The target was a DUF1488 family protein from Sphingomonas guangdongensis.

Target sequence: MGENRLTIDPTSVFDNSDERQVEFSGAIDGEPQRFAVRYSVLEALTGTPPNGQAVDAFTVSQHAVTRAALSALVRDTTGDLVVISENDLEQLAASDEGPHAGPQRDGFPKNAADADLSAHPS

Starting minibinder sequence: SREAVARIRETAELAIGRFKAATSSRARFYLRMSLEGMLEDIDELIEEARRAGDEESILRLLETRGQIEEAIASN

Predicted complex (target, then binder):
Amino acid sequence: MGENRLTIDPTSVFDNSDERQVEFSGAIDGEPQRFAVRYSVLEALTGTPPNGQAVDAFTVSQHAVTRAALSALVRDTTGDLVVISENDLEQLAASDEGPHAGPQRDGFPKNAADADLSAHPS
Amino acid sequence: SREAVARIRETAELAIGRFKAATSSRARFYLRMSLEGMLEDIDELIEEARRAGDEESILRLLETRGQIEEAIASN
């Protein structure tokens, strides 16, 4: 299977500001799983801190969050709550290194907001 | 549904705004990924609207689709 299907339950999306993460439930092949995406991941995905709009940041980033969630699940199969980290973003960027139009310098810096490494044209 | 159409259009507006404002290659990469995913969602909604004969939704979805494509091409 080229990609696993994760279906997010939109009614489960919840900003846990005490833990500085957005929590949600999804189903993978019908099996329920709880996830959390850290604020730092949402900032990396959008370029700005969530600042009280973390659910909006999650919503605009939902496709990337879904792919990162699958990476996190492969890495961490032991918890009731799978926490999506910046490491899962690195795995996502590595897997999306397929064909590119024109010249490109691949790789993400430790903090994408600071880097002028070449953009991914994909 | 009309609610799904309104939701994707609102989400696209937010995502386009953040994409245009992003100053880092990393954020732009991930926001572009999200915009491309929305194009797929929009195409599914267009098919649903076509089957329902909802021409108004088709026109709104095509407008949003074009805005996403323009943002990607221009940034």
């Amino acid at each position: 299977m080229g990609e696993n299907r994760l279906t997010i339950d939109p009614t489960s999306v919840f900003d846990n500001s005490d833990e500085r993460q957005v929590e949600f439930s999804g189903a993978i092949d019908g099996e329920p799983q709880r996830f959390a995406v850290r604020y730092s991941v949402l900032e990396a995905l959008t370029g700005t801190p969530p600042n009280g709009q973390a659910v909006d940041a999650f919503t605009v980033s939902q496709h990337a969050v879904t792919r990162a969630a699958l990476s996190a699940l492969v890495r961490d199969t032991t918890g009731d709550l799978v926490v999506i980290s910046e490491n899962d973003l690195e795995q996502l960027a590595a897997s999306d290194e397929g064909p590119h139009a024109g010249p490109q310098r691949d790789g993400f810096p430790k903090n994408a907001a600071d880097a002028d490494l070449s953009a991914h044209p994909s | 549904s009309r609610e799904a159409v309104a939701r994707i259009r609102e989400t696209a507006e937010l995502a386009i705004g953040r994409f245009k404002a992003a100053t880092s290659s990393r954020a732009r990469f991930y926001l572009r990924m999200s915009l491309e995913g929305m194009l797929e969602d929009i195409d599914e909604l267009i098919e649903e609207a076509r089957r329902a004969g909802d021409e108004e939704s088709i026109l709104r979805l095509l407008e949003t689709r074009g805005q996403i494509e323009e943002a990607i091409a221009s940034n």

All structures and effects described here came from computation, and none was measured in an experiment.

The first variant put glutamine in place of Ser34, in the binder's second helix, and there was reason to expect weaker binding. Serine had hydrogen-bonded to the backbone of target Val60. Glutamine lay against Val60 and His63 and bonded to the backbone of Gln62 and His63, while the binder shifted position. Accommodating the longer side chain may have cost more than these contacts returned, and the starting design remained the current lead.

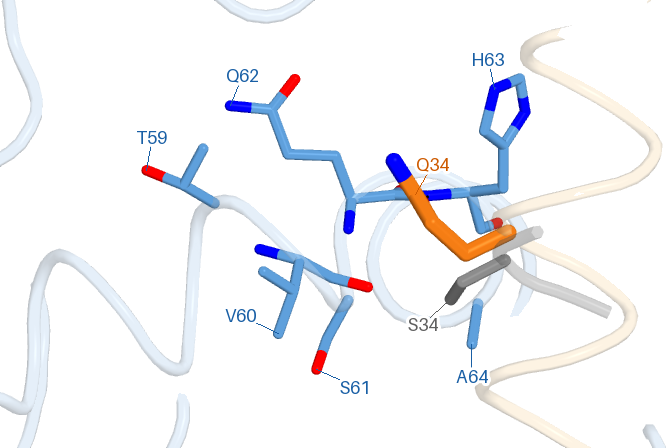
Glutamine in place of Ser34 near target Val60, Gln62 and His63, with the old side chain gray, the new one orange and target residues blue. Each close-up shows one of several predicted models, with close polar atoms joined by dashes; some don't hold up in repeat predictions, and the text doesn't count them.

The form with methionine in place of Ala27, also in the second helix, was predicted to grip the target far less tightly. Alanine had rested against target Thr46, whereas the variant could not be placed reliably, which suggested too little room for a long side chain.

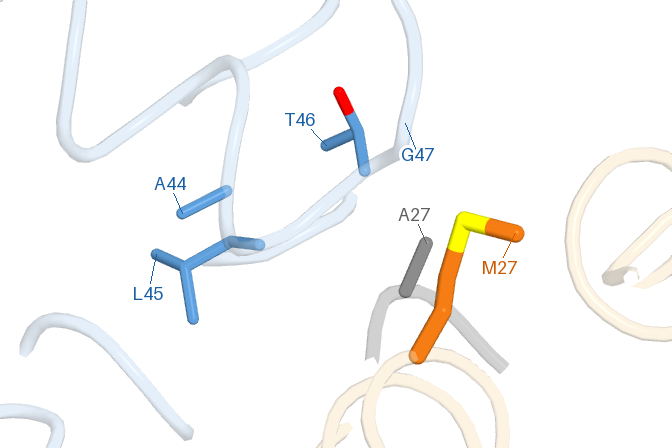
Methionine in place of Ala27, beside target Leu45, Thr46 and Gly47.

With tryptophan in place of Arg7 and phenylalanine in place of Leu14, both in the first helix, predicted binding went down. Arg7 had lacked a steady partner, while Leu14 had packed against target Val60. The variant's position on the target was uncertain, and neither aromatic ring could be blamed alone.

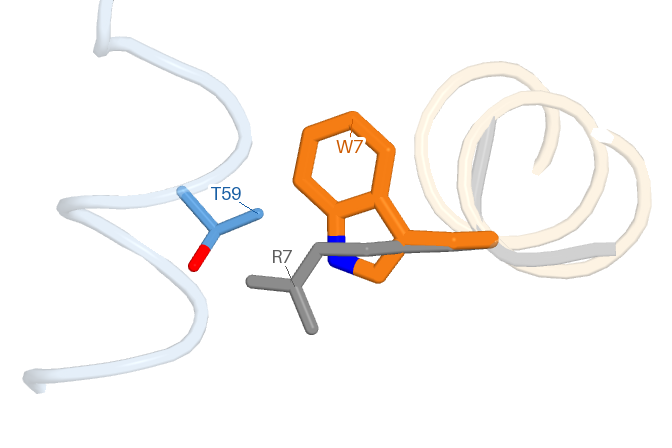
Tryptophan in place of Arg7 near target Thr59, with the variant overlaid on the earlier pose.

There was reason to expect that aspartate in place of Ser34 made binding stronger. The binder shifted, exchanging serine's bond to target Val60 for hydrogen bonds to the backbone of Gln62, His63 and Ala64, along with packing against Val60, Ser61 and His63. A short carboxylate is well suited to accepting hydrogen bonds from consecutive backbone NH groups, which probably explained its advantage over both serine and the longer, neutral glutamine. This variant became the current lead.

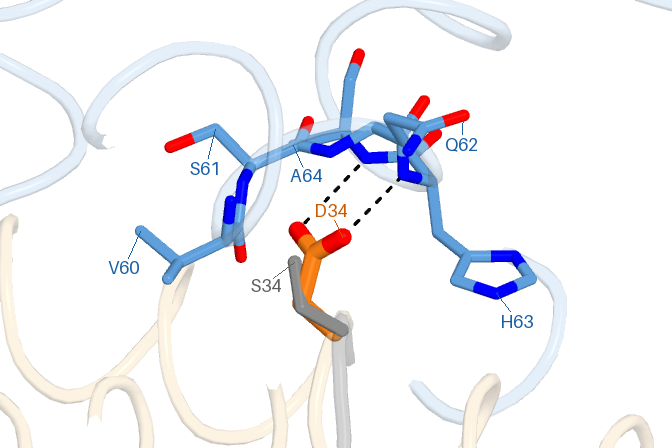
Aspartate in place of Ser34, beside the target segment from Val60 to Ala64.

The form with threonine in place of Glu36, in the second helix, was modelled as holding the target less tightly. Glutamate had only grazed target His100, and threonine found no lasting partner. So marginal a contact did little to explain the loss.

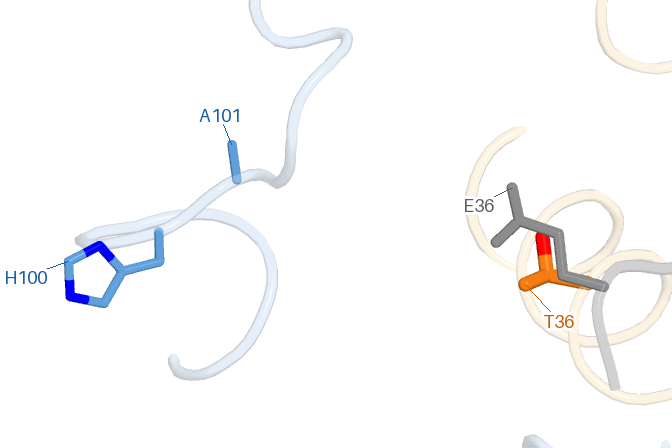
Threonine in place of Glu36, near target His100 and Ala101.

With tryptophan in place of Phe29 and serine in place of Gly37, computed binding fell sharply. On the current lead's second helix, Phe29 had lain against target Ala101 and Phe108, and the backbone of Gly37 had hydrogen-bonded to target His63. No dependable bound arrangement emerged for the variant. Both substitutions added bulk, and either might have crowded the interface.

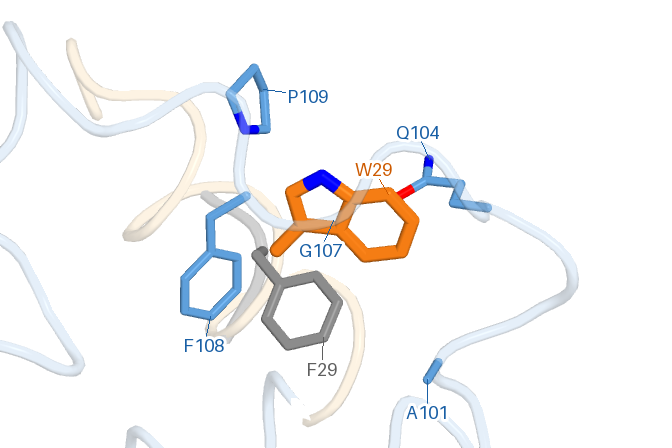
Tryptophan in place of Phe29 near target Ala101 and Phe108, superimposed on the earlier pose.

Alanine in place of Glu36 gave reason to expect much weaker binding. Although glutamate had merely brushed target His100, the binder had no well-defined position with alanine there. Since threonine had also fared poorly, the negative charge may have mattered in a way that direct contacts did not reveal.

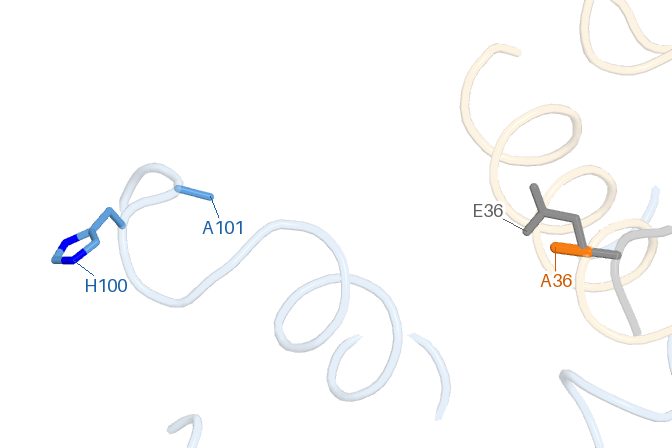
Alanine in place of Glu36, with target His100 and Ala101.

The form with glutamate in place of Gly17 and lysine in place of Arg18, both in the first helix, was predicted to grip more tightly. Arginine had skimmed several target residues, including Thr46, Asp56 and Val60, whereas lysine settled against Thr46 and Val60. Position 17 made no steady contact before or after, and binder Met33 lost its contact with target Leu92. Better seating of the lysine, or a helix stabilized by replacing glycine, could have accounted for the gain. Both substitutions passed into the current lead.

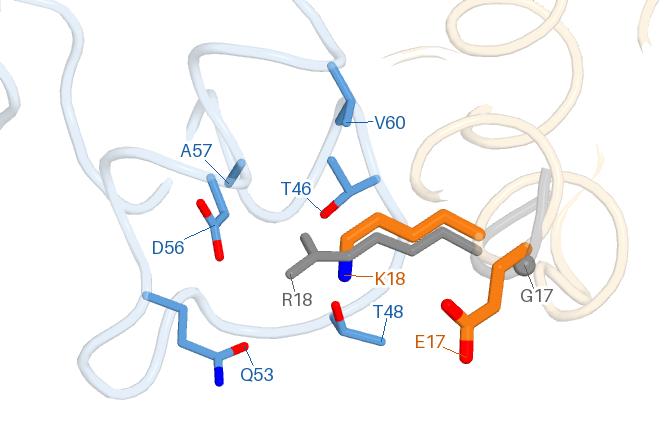
Lysine in place of Arg18 and glutamate in place of Gly17, with target Thr46, Asp56 and Val60.

With serine in place of Thr11 and phenylalanine in place of Ala15, expected binding dropped steeply. Both original first-helix residues had touched target Val60, and Thr11 had also met target Thr59. The variant found no convincing placement. A phenyl ring may not have fitted where a methyl group had sat, although the loss of threonine's methyl could also have contributed.

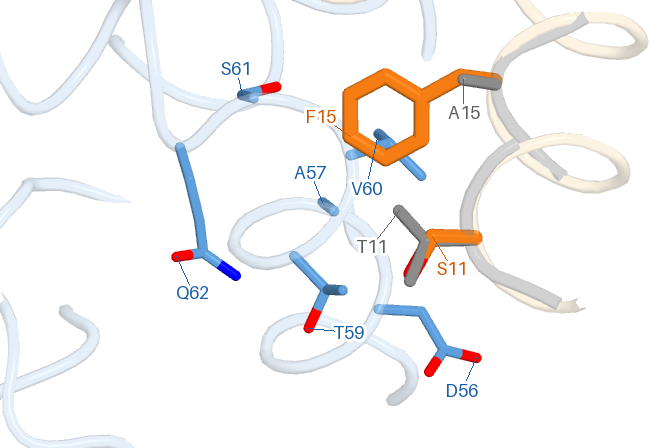
Phenylalanine in place of Ala15 and serine in place of Thr11 near target Thr59 and Val60, overlaid on the earlier pose.

There was reason to expect that isoleucine in place of Arg26, together with phenylalanine in place of Ala27, made binding far weaker. These second-helix neighbours had rested on target Ala44 and Thr46, respectively, and the altered complex could not be modelled with confidence. Crowding at position 27 would have agreed with the methionine result, but the two effects were not separated.

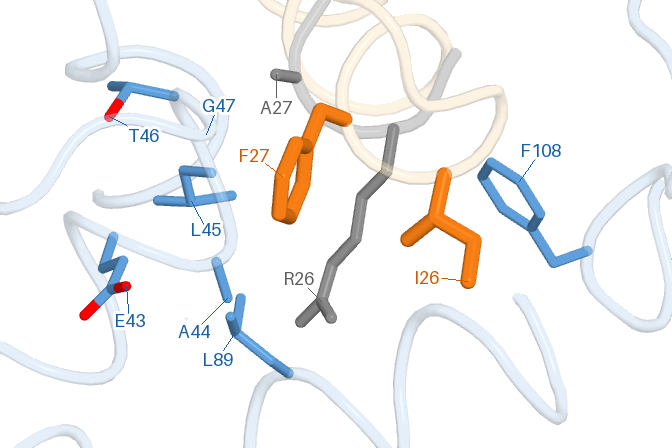
Phenylalanine in place of Ala27 and isoleucine in place of Arg26, beside target Ala44, Leu45 and Thr46.

The form with isoleucine in place of Leu14 and asparagine in place of Asp41 had a much looser predicted grip. Leu14 had packed against target Asp56 and Val60, while Asp41, in the second helix, had hydrogen-bonded to target His63. The variant had no reliable binding position. Either substitution might have been less conservative than it looked, since isoleucine branches nearer the backbone and asparagine lacks aspartate's charge.

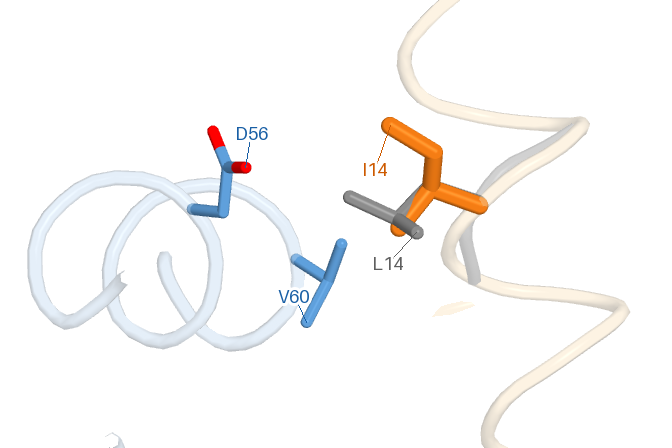
Isoleucine in place of Leu14 near target Asp56 and Val60, superimposed on the earlier pose.

With arginine in place of Lys18 and alanine in place of Met33, modelled binding went down markedly. Lysine had lain against target Thr46 and Val60, and the second helix's Met33 against target Ala64. Where the variant sat was unclear. It may have suffered from looser packing by arginine, from a gap left by the small alanine, or from both.

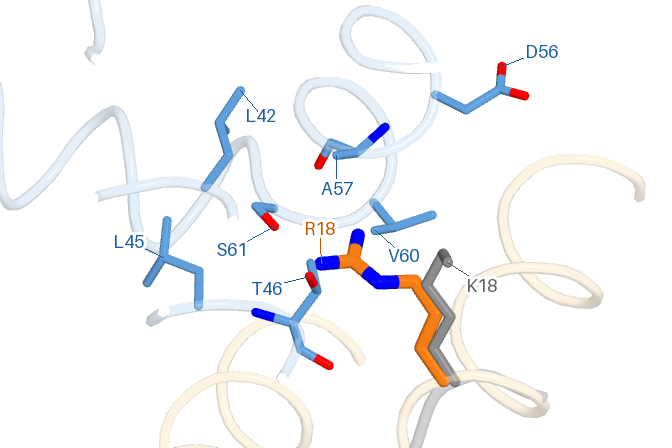
Arginine in place of Lys18 near target Thr46 and Val60, overlaid on the earlier pose.

Isoleucine in place of Arg26, combined with asparagine in place of Asp34, was expected to make binding much weaker. Position 26 exchanged target Ala44 for Pro109 and Ala112, and binder Lys18 parted from target Thr46. Asparagine kept aspartate's packing partners, but bonded to the target backbone at Val60, Gln62 and His63, no longer at Ala64. Its amide replaced an acceptor oxygen with a donor, plausibly a poorer match for this segment, though isoleucine could have shared the blame.

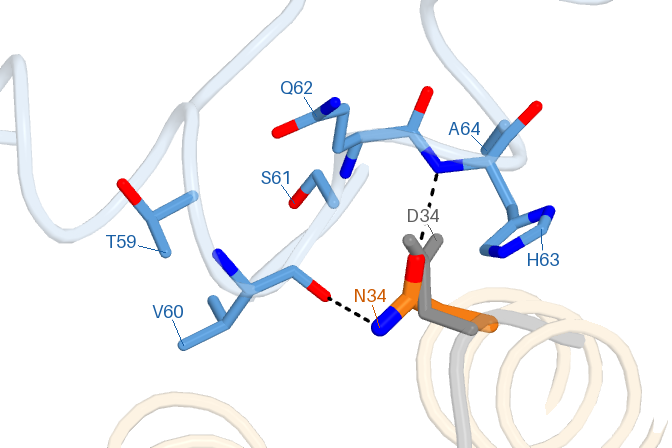
Asparagine in place of Asp34, beside the target segment from Thr59 to Ala64.

The form with valine in place of Ala27 was computed to grip about as tightly as the current lead. Valine kept the contact with target Thr46 and also reached Gly47. Elsewhere, binder Lys18 gained a hydrogen bond to target Thr48, and binder Phe29 and Met33 met target Ala93 and Leu92, respectively. The site apparently tolerated a compact branched group, but the added contacts brought no clear benefit, and alanine was retained.

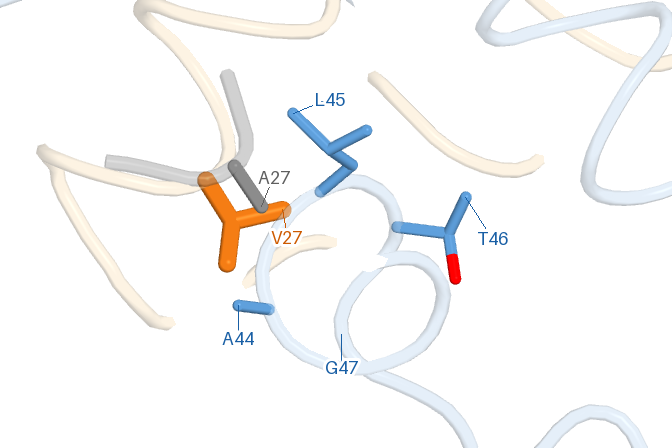
Valine in place of Ala27, beside target Thr46 and Gly47.

With tyrosine in place of Leu31 and glutamine in place of Asp34, predicted binding fell a long way. Leu31 had covered target Thr46 from the second helix, and Asp34 had held the target backbone from Gln62 to Ala64. No trustworthy arrangement was found for the variant. Glutamine had already been unfavorable at position 34, so the contribution of the larger tyrosine remained unknown.

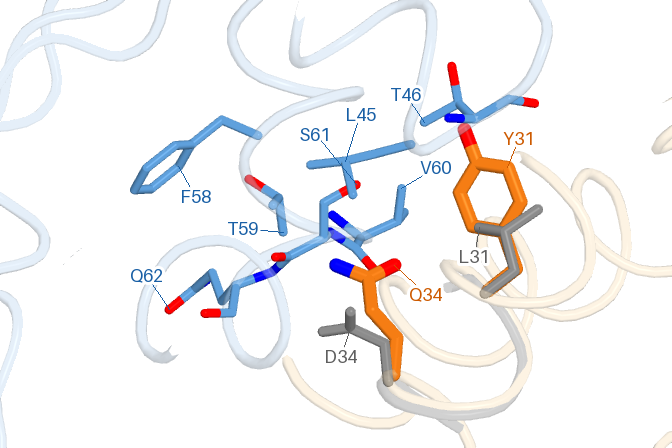
Glutamine in place of Asp34 and tyrosine in place of Leu31 near target Thr46, Val60 and Gln62, superimposed on the earlier pose.

There was reason to expect that alanine in place of Gly37 and phenylalanine in place of Asp41 together weakened binding. Alanine packed against target His63, which glycine had only grazed in the current lead. Phenylalanine gave up aspartate's hydrogen bond to that histidine and lay against target Phe108, Pro109 and Lys110. The binder shifted, bringing its Phe29, Met33 and Met38 against target Asp96, His63 and Phe108, respectively. The added packing seemingly failed to compensate for the lost bond or the displacement.

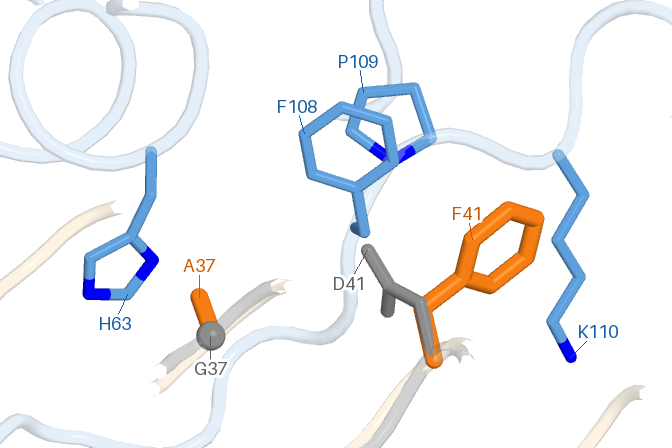
Phenylalanine in place of Asp41 and alanine in place of Gly37 near target His63 and Phe108, with the earlier binder overlaid on the new pose.

The form with phenylalanine in place of Tyr30 and asparagine in place of Asp34 was predicted to hold less tightly. Tyr30, in the second helix, had touched target Leu45 and hydrogen-bonded to the backbone of Leu89. Phenylalanine, lacking the hydroxyl, packed among target Leu45, Leu89 and Leu92 without that bond. Asparagine again traded the backbone of target Ala64 for that of Val60, and binder Lys18 left target Thr46. Either change in hydrogen bonding could have been responsible.

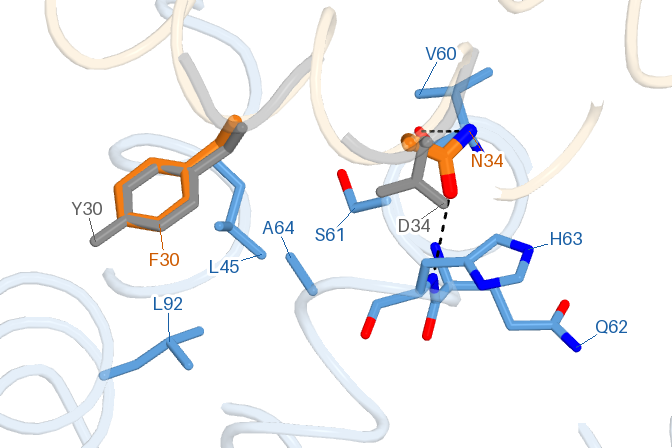
Asparagine in place of Asp34 and phenylalanine in place of Tyr30, with target Leu45, His63, Ala64 and Leu92.

With proline in place of Glu13 in the binder's first helix and glutamate in place of Leu59 in its third, computed binding went up. Neither position had a steady target contact before or after, and binder Lys18 lost its packing against target Thr46, so the contacts did not explain the gain. Proline tends to bend helices, and an indirect effect on the binder's shape was possible. Both substitutions were kept.

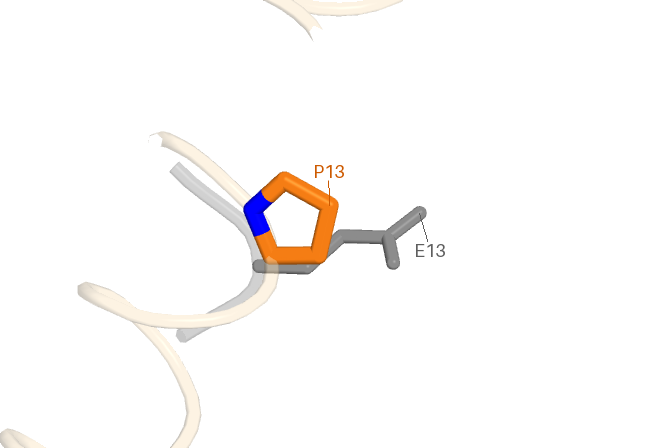
Proline in place of Glu13, with no target residue near enough to be shown.

This variant was the best overall, with a confidently modelled interface and much stronger predicted binding than the starting design. It carried proline in place of Glu13, glutamate in place of Gly17, lysine in place of Arg18, aspartate in place of Ser34 and glutamate in place of Leu59.

Final sequence: SREAVARIRETAPLAIEKFKAATSSRARFYLRMDLEGMLEDIDELIEEARRAGDEESIERLLETRGQIEEAIASN

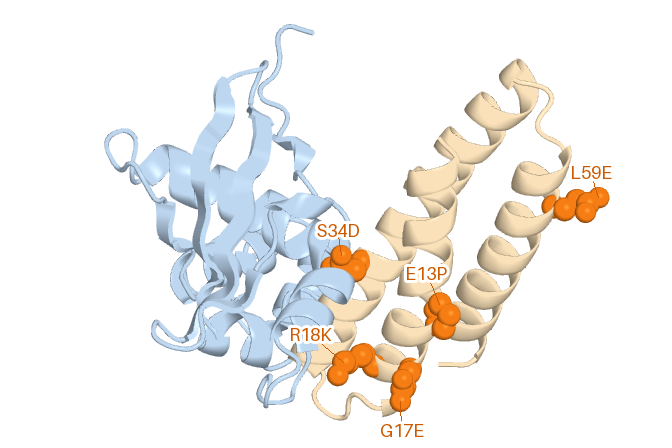
The final complex, with the target pale blue, the binder pale orange and the side chains that differ from the start as orange spheres.

The predictions favored a binder whose second helix presented a short carboxylate, Asp34, to the target backbone from Gln62 to Ala64. This was the only substitution that improved predicted binding when tried alone. Nearby, binder Asp41 and the backbone of Gly37 hydrogen-bonded to target His63, and binder Met33 laid a flexible hydrophobic chain against target Ala64 and Arg67. Binder Tyr30 offered a ring to target Leu45 and Leu92 and a hydrogen bond to the Leu89 backbone, while binder Phe29 met different partners from model to model.

Modest aliphatic groups supplied much of the remaining packing. Target Thr46 accommodated alanine or valine at binder position 27, alongside Leu31, and the target patch of Asp56, Thr59 and Val60 was covered by binder Thr11, Leu14 and Ala15. The models also favored keeping binder Glu36, and adding Glu17 with Lys18 and Pro13 with Glu59, although none of these made a steady contact in the final complex.

The predictions argued against glutamine at binder position 34, methionine at 27, and threonine or alanine at 36. Less conclusively, because the substitutions came in pairs, they also disfavored asparagine at 34, loss of the carboxylate at 41 or the hydroxyl at 30, and new or larger aromatic rings along the binding face.